Designing a minibinder against a BrnT family toxin

The target is a BrnT family toxin from Hyphomicrobiales, possibly a single domain of it. The binding site is a largely hydrophobic surface where helix, strand and loop residues meet, with several polar and acidic side chains among them.

Target sequence: MAQRRRRTSRSTALAFETAARVFADPFVLIEQDRIEGGEQRWQALGSVDGLAILLVAHTVYEVIRIISARKADPRERRRYEEEL

Starting binder, 93 residues: NAEELYRQIMEQMEKGNSEAVIELLEELFDEFEKMLEELAEEYGLSPEMVAFVRELMRISKKAALDVFEKGEATPKQKRAVRGYLEFFMSLLQ

In silico complex, binder last:
């Protein structure tokens, strides 16, 4: 029941900024996850400031509903780097 | 239509015809912009969401054009371009 309005707003803005940087990576790895009903999940692995970042986007009814970004874990990082 | 342009881009990328890819990319992103405008009106997308998607399209277009303006794309660069296009085709259709 915690109110996270300010933190959610800051997290959302950070996710949008990070998304732009991930999409600017000419070696970005973008893949569609499973499609169920009207929802699609997309993952993008890219390098931002030398760090491998995983971006996750959910699309519902032709709109991006949720975007989150986090540091890639070691397996995800190797997947990004291995395709070099 | 976007699907046809996408197929032509994939074909020309595999042929190494970077100049053709550049021209087709310009056309496809113009089509994406039209699709975004139609989607925004149909679903009442917020101006913030529209601006965000447009920014991603602009960034992706620049990244893709930069690849082919320098010559033939590497396999990893081709994979990135394919990913951008598939994402926008899915998002905007």
């Amino acid at each position: 029941m915690a109110q996270r309005r300010r933190r959610t707003s800051r997290s959302t803005a950070l996710a949008f900024e990070t998304a732009a940087r991930v999409f600017a990576d000419p070696f970005v790895l973008i893949e569609q996850d499973r499609i169920e009903g009207g929802e699609q999940r997309w993952q993008a692995l890219g390098s931002v400031d030398g760090l491998a970042i995983l971006l996750v986007a959910h699309t519902v009814y032709e709109v991006i509903r949720i975007i989150s970004a986090r540091k890639a874990d070691p397996r995800e990082r190797r997947r990004y780097e291995e395709e070099l | 239509n976007a699907e046809e342009l996408y197929r032509q881009i994939m074909e020309q990328m595999e042929k190494g015809n970077s100049e053709a890819v550049i021209e087709l990319l310009e056309e496809l992103f113009d089509e994406f912009e039209k699709m975004l405008e139609e989607l925004a009106e149909e679903y009442g997308l917020s101006p913030e969401m529209v601006a965000f998607v447009r920014e991603l399209m602009r960034i992706s277009k620049k990244a893709a054009l930069d690849v082919f303006e320098k010559g033939e794309a590497t396999p990893k660069q081709k994979r990135a371009v394919r990913g951008y296009l598939e994402f926008f085709m899915s998002l905007l259709q």

All structures and binding outcomes here are computed, and nothing has been measured. A script picks the edits, and each trial is built on and compared with the baseline, the best design so far.

At the start, binder helix 3 lays Phe52, Leu56 and Ile59 along the target helix that includes Phe16 and Phe23. Binder helix 4 meets the target loop around Phe27 and continues onto the strands carrying Trp42 and Ile64. Edits always refer to the binder.

Trial 1 changes Glu48 to Lys and Leu56 to Glu, both in helix 3, and is expected to weaken binding greatly. Glu48 only brushes target Phe16, while Leu56 rests against target Phe23. The variant has no reliable modelled placement, so its new contacts are unknown. A charged carboxylate against a phenyl ring is the likelier problem, though the edits are not separated.

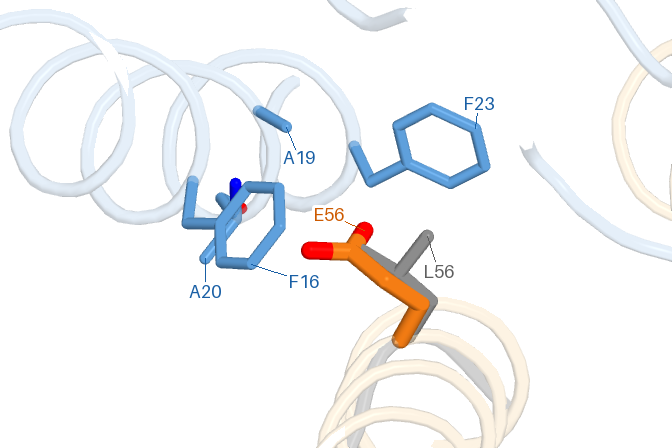
Leu56 to Glu, overlaid on the baseline pose, with the old side chain in gray, the new one in orange and target Phe16, Ala19, Ala20 and Phe23 in blue. Each close-up shows one of several predicted models, with close polar atoms joined by dashes; only those that persist from model to model count as bonds in the text.

With Leu45 to Ile, Gln77 to Arg and Ala80 to Leu in trial 2, affinity will probably fall sharply. Loop residue Leu45 grazes target Val63. In helix 4, Gln77 meets target Phe27, and Ala80 sits against both Phe27 and Val28. The variant cannot be placed with confidence, perhaps because leucine needs more room than the alanine methyl occupies.

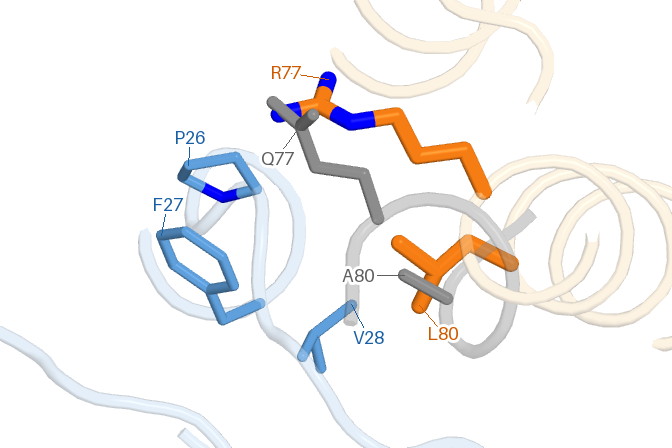
Ala80 to Leu and Gln77 to Arg, with target Pro26, Phe27 and Val28.

Trial 3 combines Leu56 to Trp, Gln77 to Trp and Ser90 to Asn, and the predicted effect on affinity is strongly detrimental. The indoles may be too bulky beside target Phe23 and Phe27. Ser90, in helix 4, hydrogen bonds to target Gln40 and lies against Trp42, a geometry asparagine may not reproduce. No dependable complex emerges to check either idea.

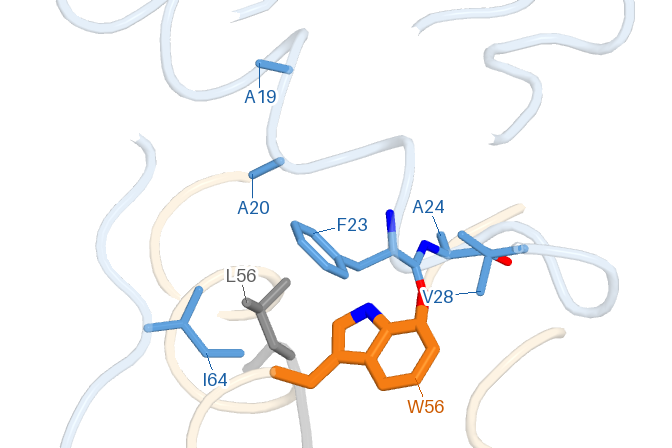
Leu56 to Trp, with target Ala19, Ala20, Phe23 and Ile64.

In trial 4, Tyr43 to Phe, Lys76 to Gln and Ser90 to Pro are modelled as very harmful to binding. Tyr43, in helix 2, only skims target Glu62, but Lys76 lies along target Phe27 and hydrogen bonds to the backbone of target Tyr80. The new binding mode is uncertain. Proline is a natural suspect, since it removes the Ser90 hydroxyl and tends to disrupt helices.

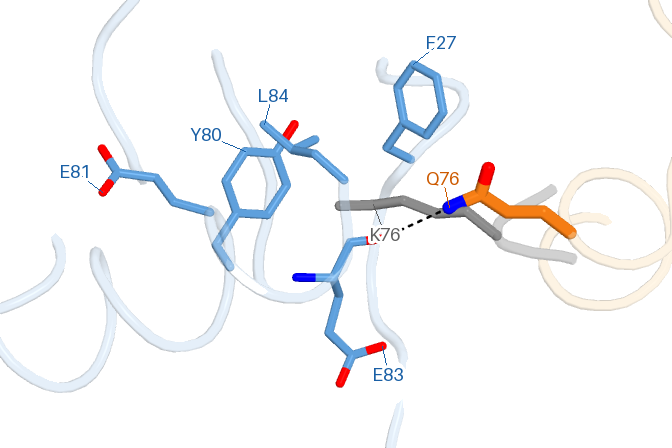
Lys76 to Gln, with target Phe27, Tyr80 and Glu81.

Trial 5, Tyr43 to Met with Phe52 to Tyr, is expected to weaken binding. Position 43 trades a faint contact with target Glu62 for one with Tyr61. Phe52 touches target Phe16, Ala19 and Ile64, whereas Tyr52 touches Phe16 and Ile67. The added hydroxyl may suit this nonpolar patch poorly and shift the ring, although the methionine could also contribute.

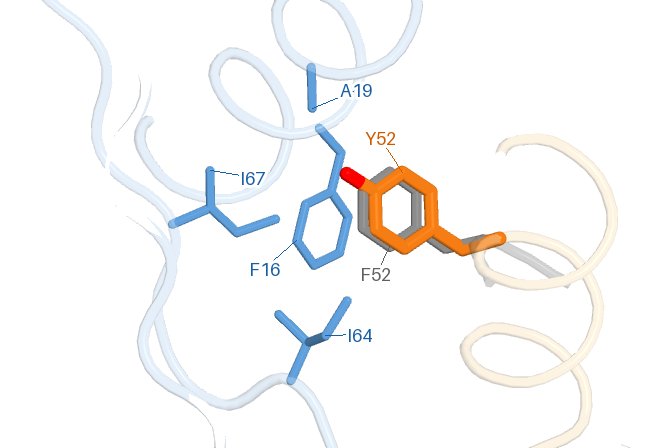
Phe52 to Tyr, with target Phe16, Ala19, Ile64 and Ile67.

Given Leu45 to Ile and Ala80 to Lys in trial 6, affinity will probably drop steeply. A long, charged side chain replaces the methyl facing target Phe27 and Val28, and no trustworthy pose results. Crowding would explain both this and trial 2, but both also contain Ile45, which therefore cannot be cleared.

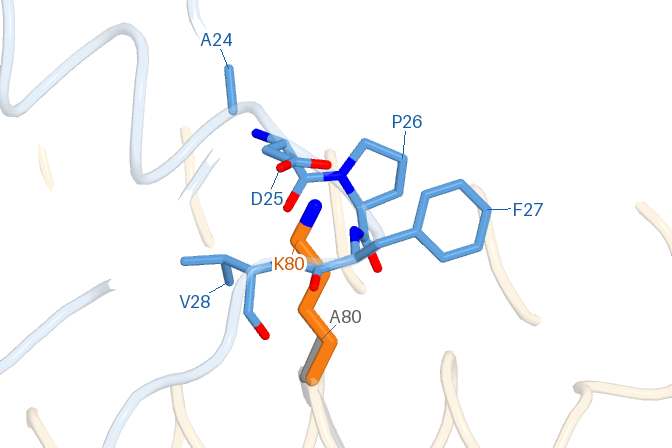
Ala80 to Lys, overlaid on the baseline pose, with target Pro26, Phe27 and Val28.

Trial 7 makes Leu39 to Ile, Leu56 to Arg and Gln77 to Phe, with a severely detrimental predicted effect on affinity. The original residues meet target Glu62, Phe23 and Phe27, respectively, and the variant's contacts are unresolved. Both charges have now been tried at position 56, and the results suggest that target Phe23 prefers a nonpolar neighbor.

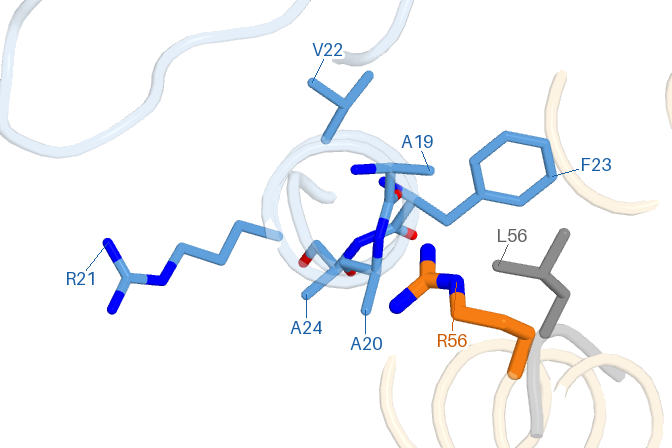
Leu56 to Arg, overlaid on the baseline pose, with target Ala19, Ala20 and Phe23.

In trial 8, Ser18 to Asp and Val53 to Ile are computed to benefit binding. Position 18, in helix 2, has no consistent target contact before or after, and position 53, in helix 3, only grazes target Ile64 either way. Isoleucine might improve local packing or helix stability, but the contacts do not explain the gain. Both edits enter the baseline.

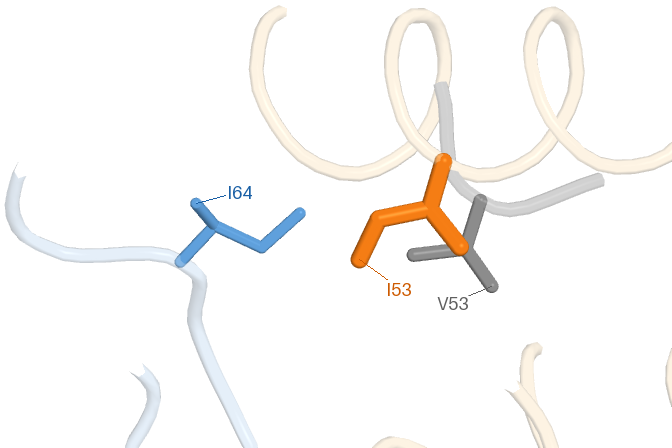
Val53 to Ile, with target Ile64.

Trial 9 introduces Leu39 to Lys, Leu56 to Met and Arg79 to His, and is expected to weaken binding greatly. In the baseline, Leu39 in helix 2 meets target Glu62, Leu56 meets target Phe23, and Arg79 in helix 4 lies against target Leu29 and Leu84. The variant finds no convincing placement. Methionine is a mild substitution, so either position 56 is sensitive to shape or the other edits matter, perhaps through histidine's shorter reach.

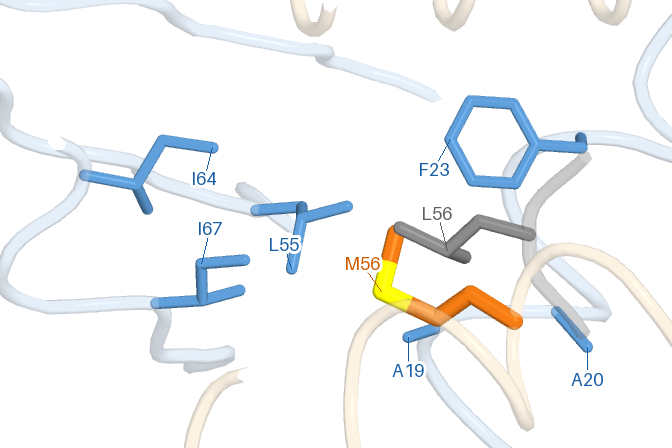
Leu56 to Met, with target Ala19, Phe23, Ile64 and Ile67.

With Phe52 to Leu and Arg79 to Asn in trial 10, affinity will probably decrease a great deal. Both side chains shrink, which plausibly leaves less surface against target Phe16, Ala19 and Ile64 at one spot and Leu29 and Leu84 at the other. The modelled complex is too uncertain to show which matters more.

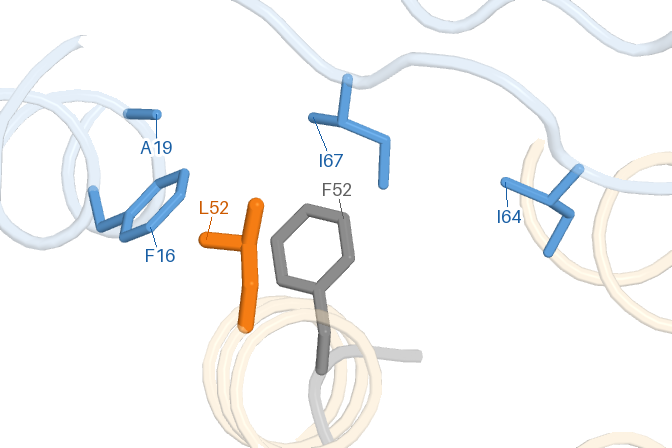
Phe52 to Leu, with target Phe16, Ala19, Ile64 and Ile67.

Trial 11 brings Ser60 to Thr, Ala80 to Lys and Tyr84 to Trp, and the expected effect on affinity is heavily detrimental. Ser60, in helix 3, just reaches target Phe23. Tyr84, in helix 4, nestles against target Phe23, Val28 and Ile30 and, in the starting model, hydrogen bonds to the target backbone at Phe23 and Asp25. Tryptophan is larger and lacks that hydroxyl, while Lys80 may again crowd the target loop. Without a reliable pose, both remain inferences.

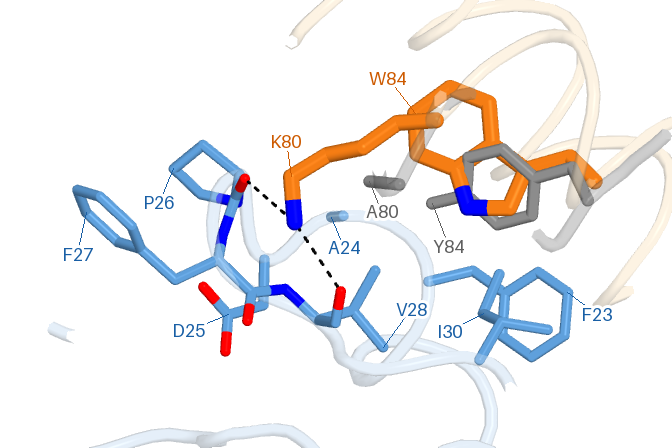
Tyr84 to Trp and Ala80 to Lys, with target Phe23, Asp25, Phe27, Val28 and Ile30.

In trial 12, Glu42 to Arg and Gln77 to Glu are predicted to make little difference to binding. Position 42, in helix 2, makes no lasting target contact in either form. Glu77 lies against target Phe27 as Gln77 does, probably because the two have nearly the same shape. Neither edit is kept.

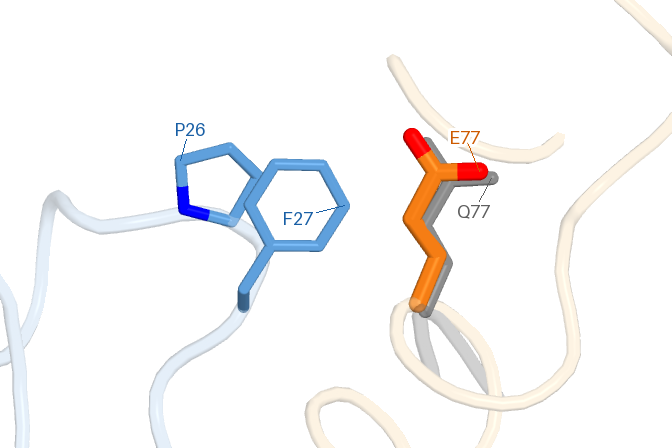
Gln77 to Glu, with target Pro26 and Phe27.

Trial 13, Phe87 to Glu with Leu91 to Phe, is expected to weaken binding severely. Both sit late in helix 4, where Phe87 contacts target Phe23, Trp42, Thr59 and Ile64, and Leu91 shares the last two. The variant has no well-defined bound position. Burying a charge in place of the ring is probably costly, and the larger residue at 91 may add strain.

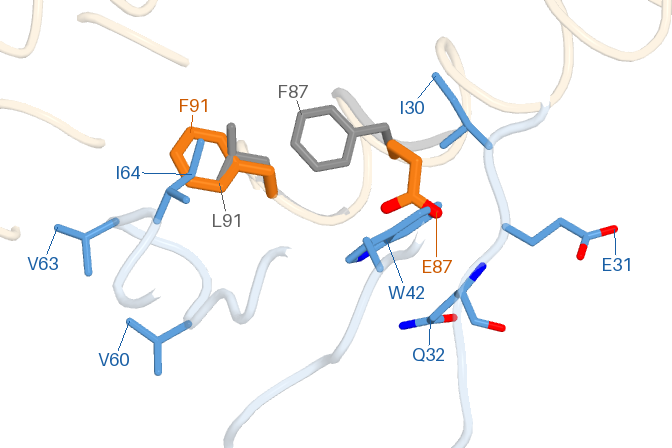
Phe87 to Glu and Leu91 to Phe, overlaid on the baseline pose, with target Ile30, Trp42 and Ile64.

Given Leu45 to Met, Leu56 to Phe and Phe87 to Ile in trial 14, affinity will probably fall sharply. Leu45 lightly touches target Glu62 and Val63, while Leu56 and Phe87 both press on target Phe23. All the replacements are hydrophobic, yet no credible complex results, which suggests that shape matters here as well as greasiness.

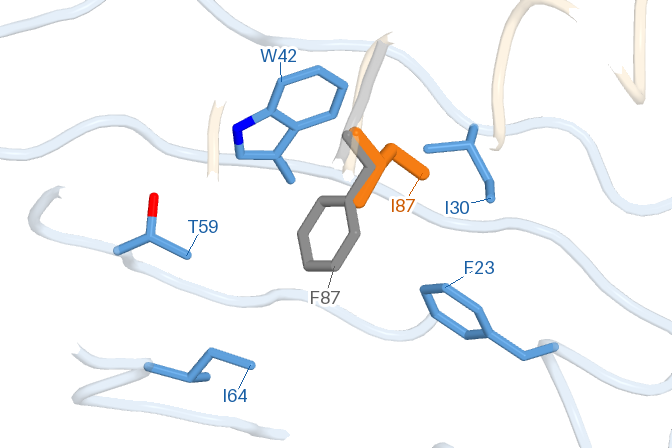
Phe87 to Ile, overlaid on the baseline pose, with target Phe23, Trp42, Thr59 and Ile64.

Trial 15 combines Tyr43 to Lys, Thr74 to Trp and Gln93 to Val, and the predicted effect on affinity is beneficial. Where Tyr43 only skims target Glu62, Lys43 hydrogen bonds to the backbone of target Tyr61 and lies against Val63. Lysine suits such a spot, having an amine at the end of a flexible hydrocarbon chain. Of the two loop positions, 74 has no stable target contact either way, and 93 gains only a faint one with target Glu62.

Elsewhere, binder Leu45 and Ile53 settle against target Val63 and Ile64, respectively, while Phe52 loses target Ile64 and Leu91 loses target Thr59. Lys43 offers the most visible explanation, but it is not tested alone. All three edits join the baseline.

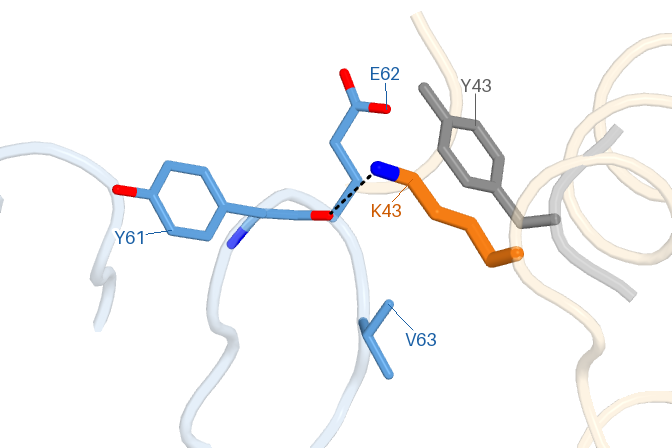
Tyr43 to Lys, with target Tyr61, Glu62 and Val63.

In trial 16, Ala63 to Val and Val93 to Gln are modelled as harmful to binding. Binder position 63, in helix 3, goes from no regular contact to touching target Ala24 and Pro26, and position 93 still grazes target Glu62. Binder Met49 moves from target Phe16 to target Val63, and binder Phe52 and Phe87 regain target Ile64, but binder Lys43 and Leu45 both lose target Val63. The added bulk may shift the binder and cost more than it gains, though the reversal at 93 could also matter. The baseline stays.

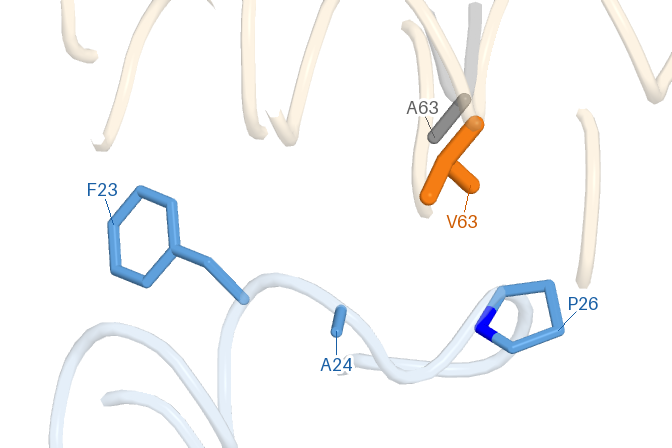
Binder Ala63 to Val, with target Phe23, Ala24 and Pro26.

The best design overall comes from trial 15 and carries Ser18 to Asp, Tyr43 to Lys, Val53 to Ile, Thr74 to Trp and Gln93 to Val. It is predicted to bind far better than the start, with a confidently modelled interface.

Final sequence: NAEELYRQIMEQMEKGNDEAVIELLEELFDEFEKMLEELAEEKGLSPEMVAFIRELMRISKKAALDVFEKGEAWPKQKRAVRGYLEFFMSLLV

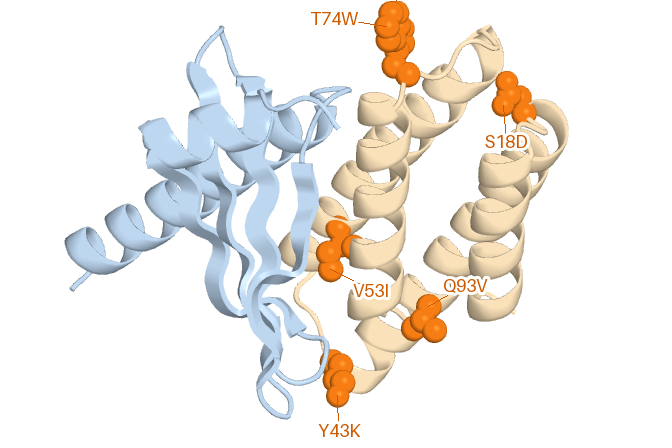
The whole final complex, with the target in pale blue, the binder in pale orange and side chains that differ from the start as orange spheres.

The predictions favor a binder that surrounds target Phe23 with closely fitted hydrophobic side chains: aliphatic Leu56 and Ile59, aromatic Phe87, which also reaches target Trp42, and Tyr84, which adds a hydrogen bond to the target backbone. Binder Met49, Phe52, Ile53 and Leu91 extend this nonpolar face over target Phe16 and Ile64.

Along target Phe27 to Leu29, the favored binder has a small Ala80, long Lys76 and Arg79, and Gln or Glu at 77. At the edges, binder Ser90 hydrogen bonds to target Gln40, Lys76 to the target backbone at Glu81 and Glu82, and Lys43 to that of target Tyr61, with Lys43 and Leu45 covering target Val63.

The predictions disfavor charge or altered shape at binder positions 56 and 87, bulk at 80, proline at 90, and replacement of Phe52, Arg79 or Tyr84. Because every trial combines edits, each of these preferences is an inference from groups of changes.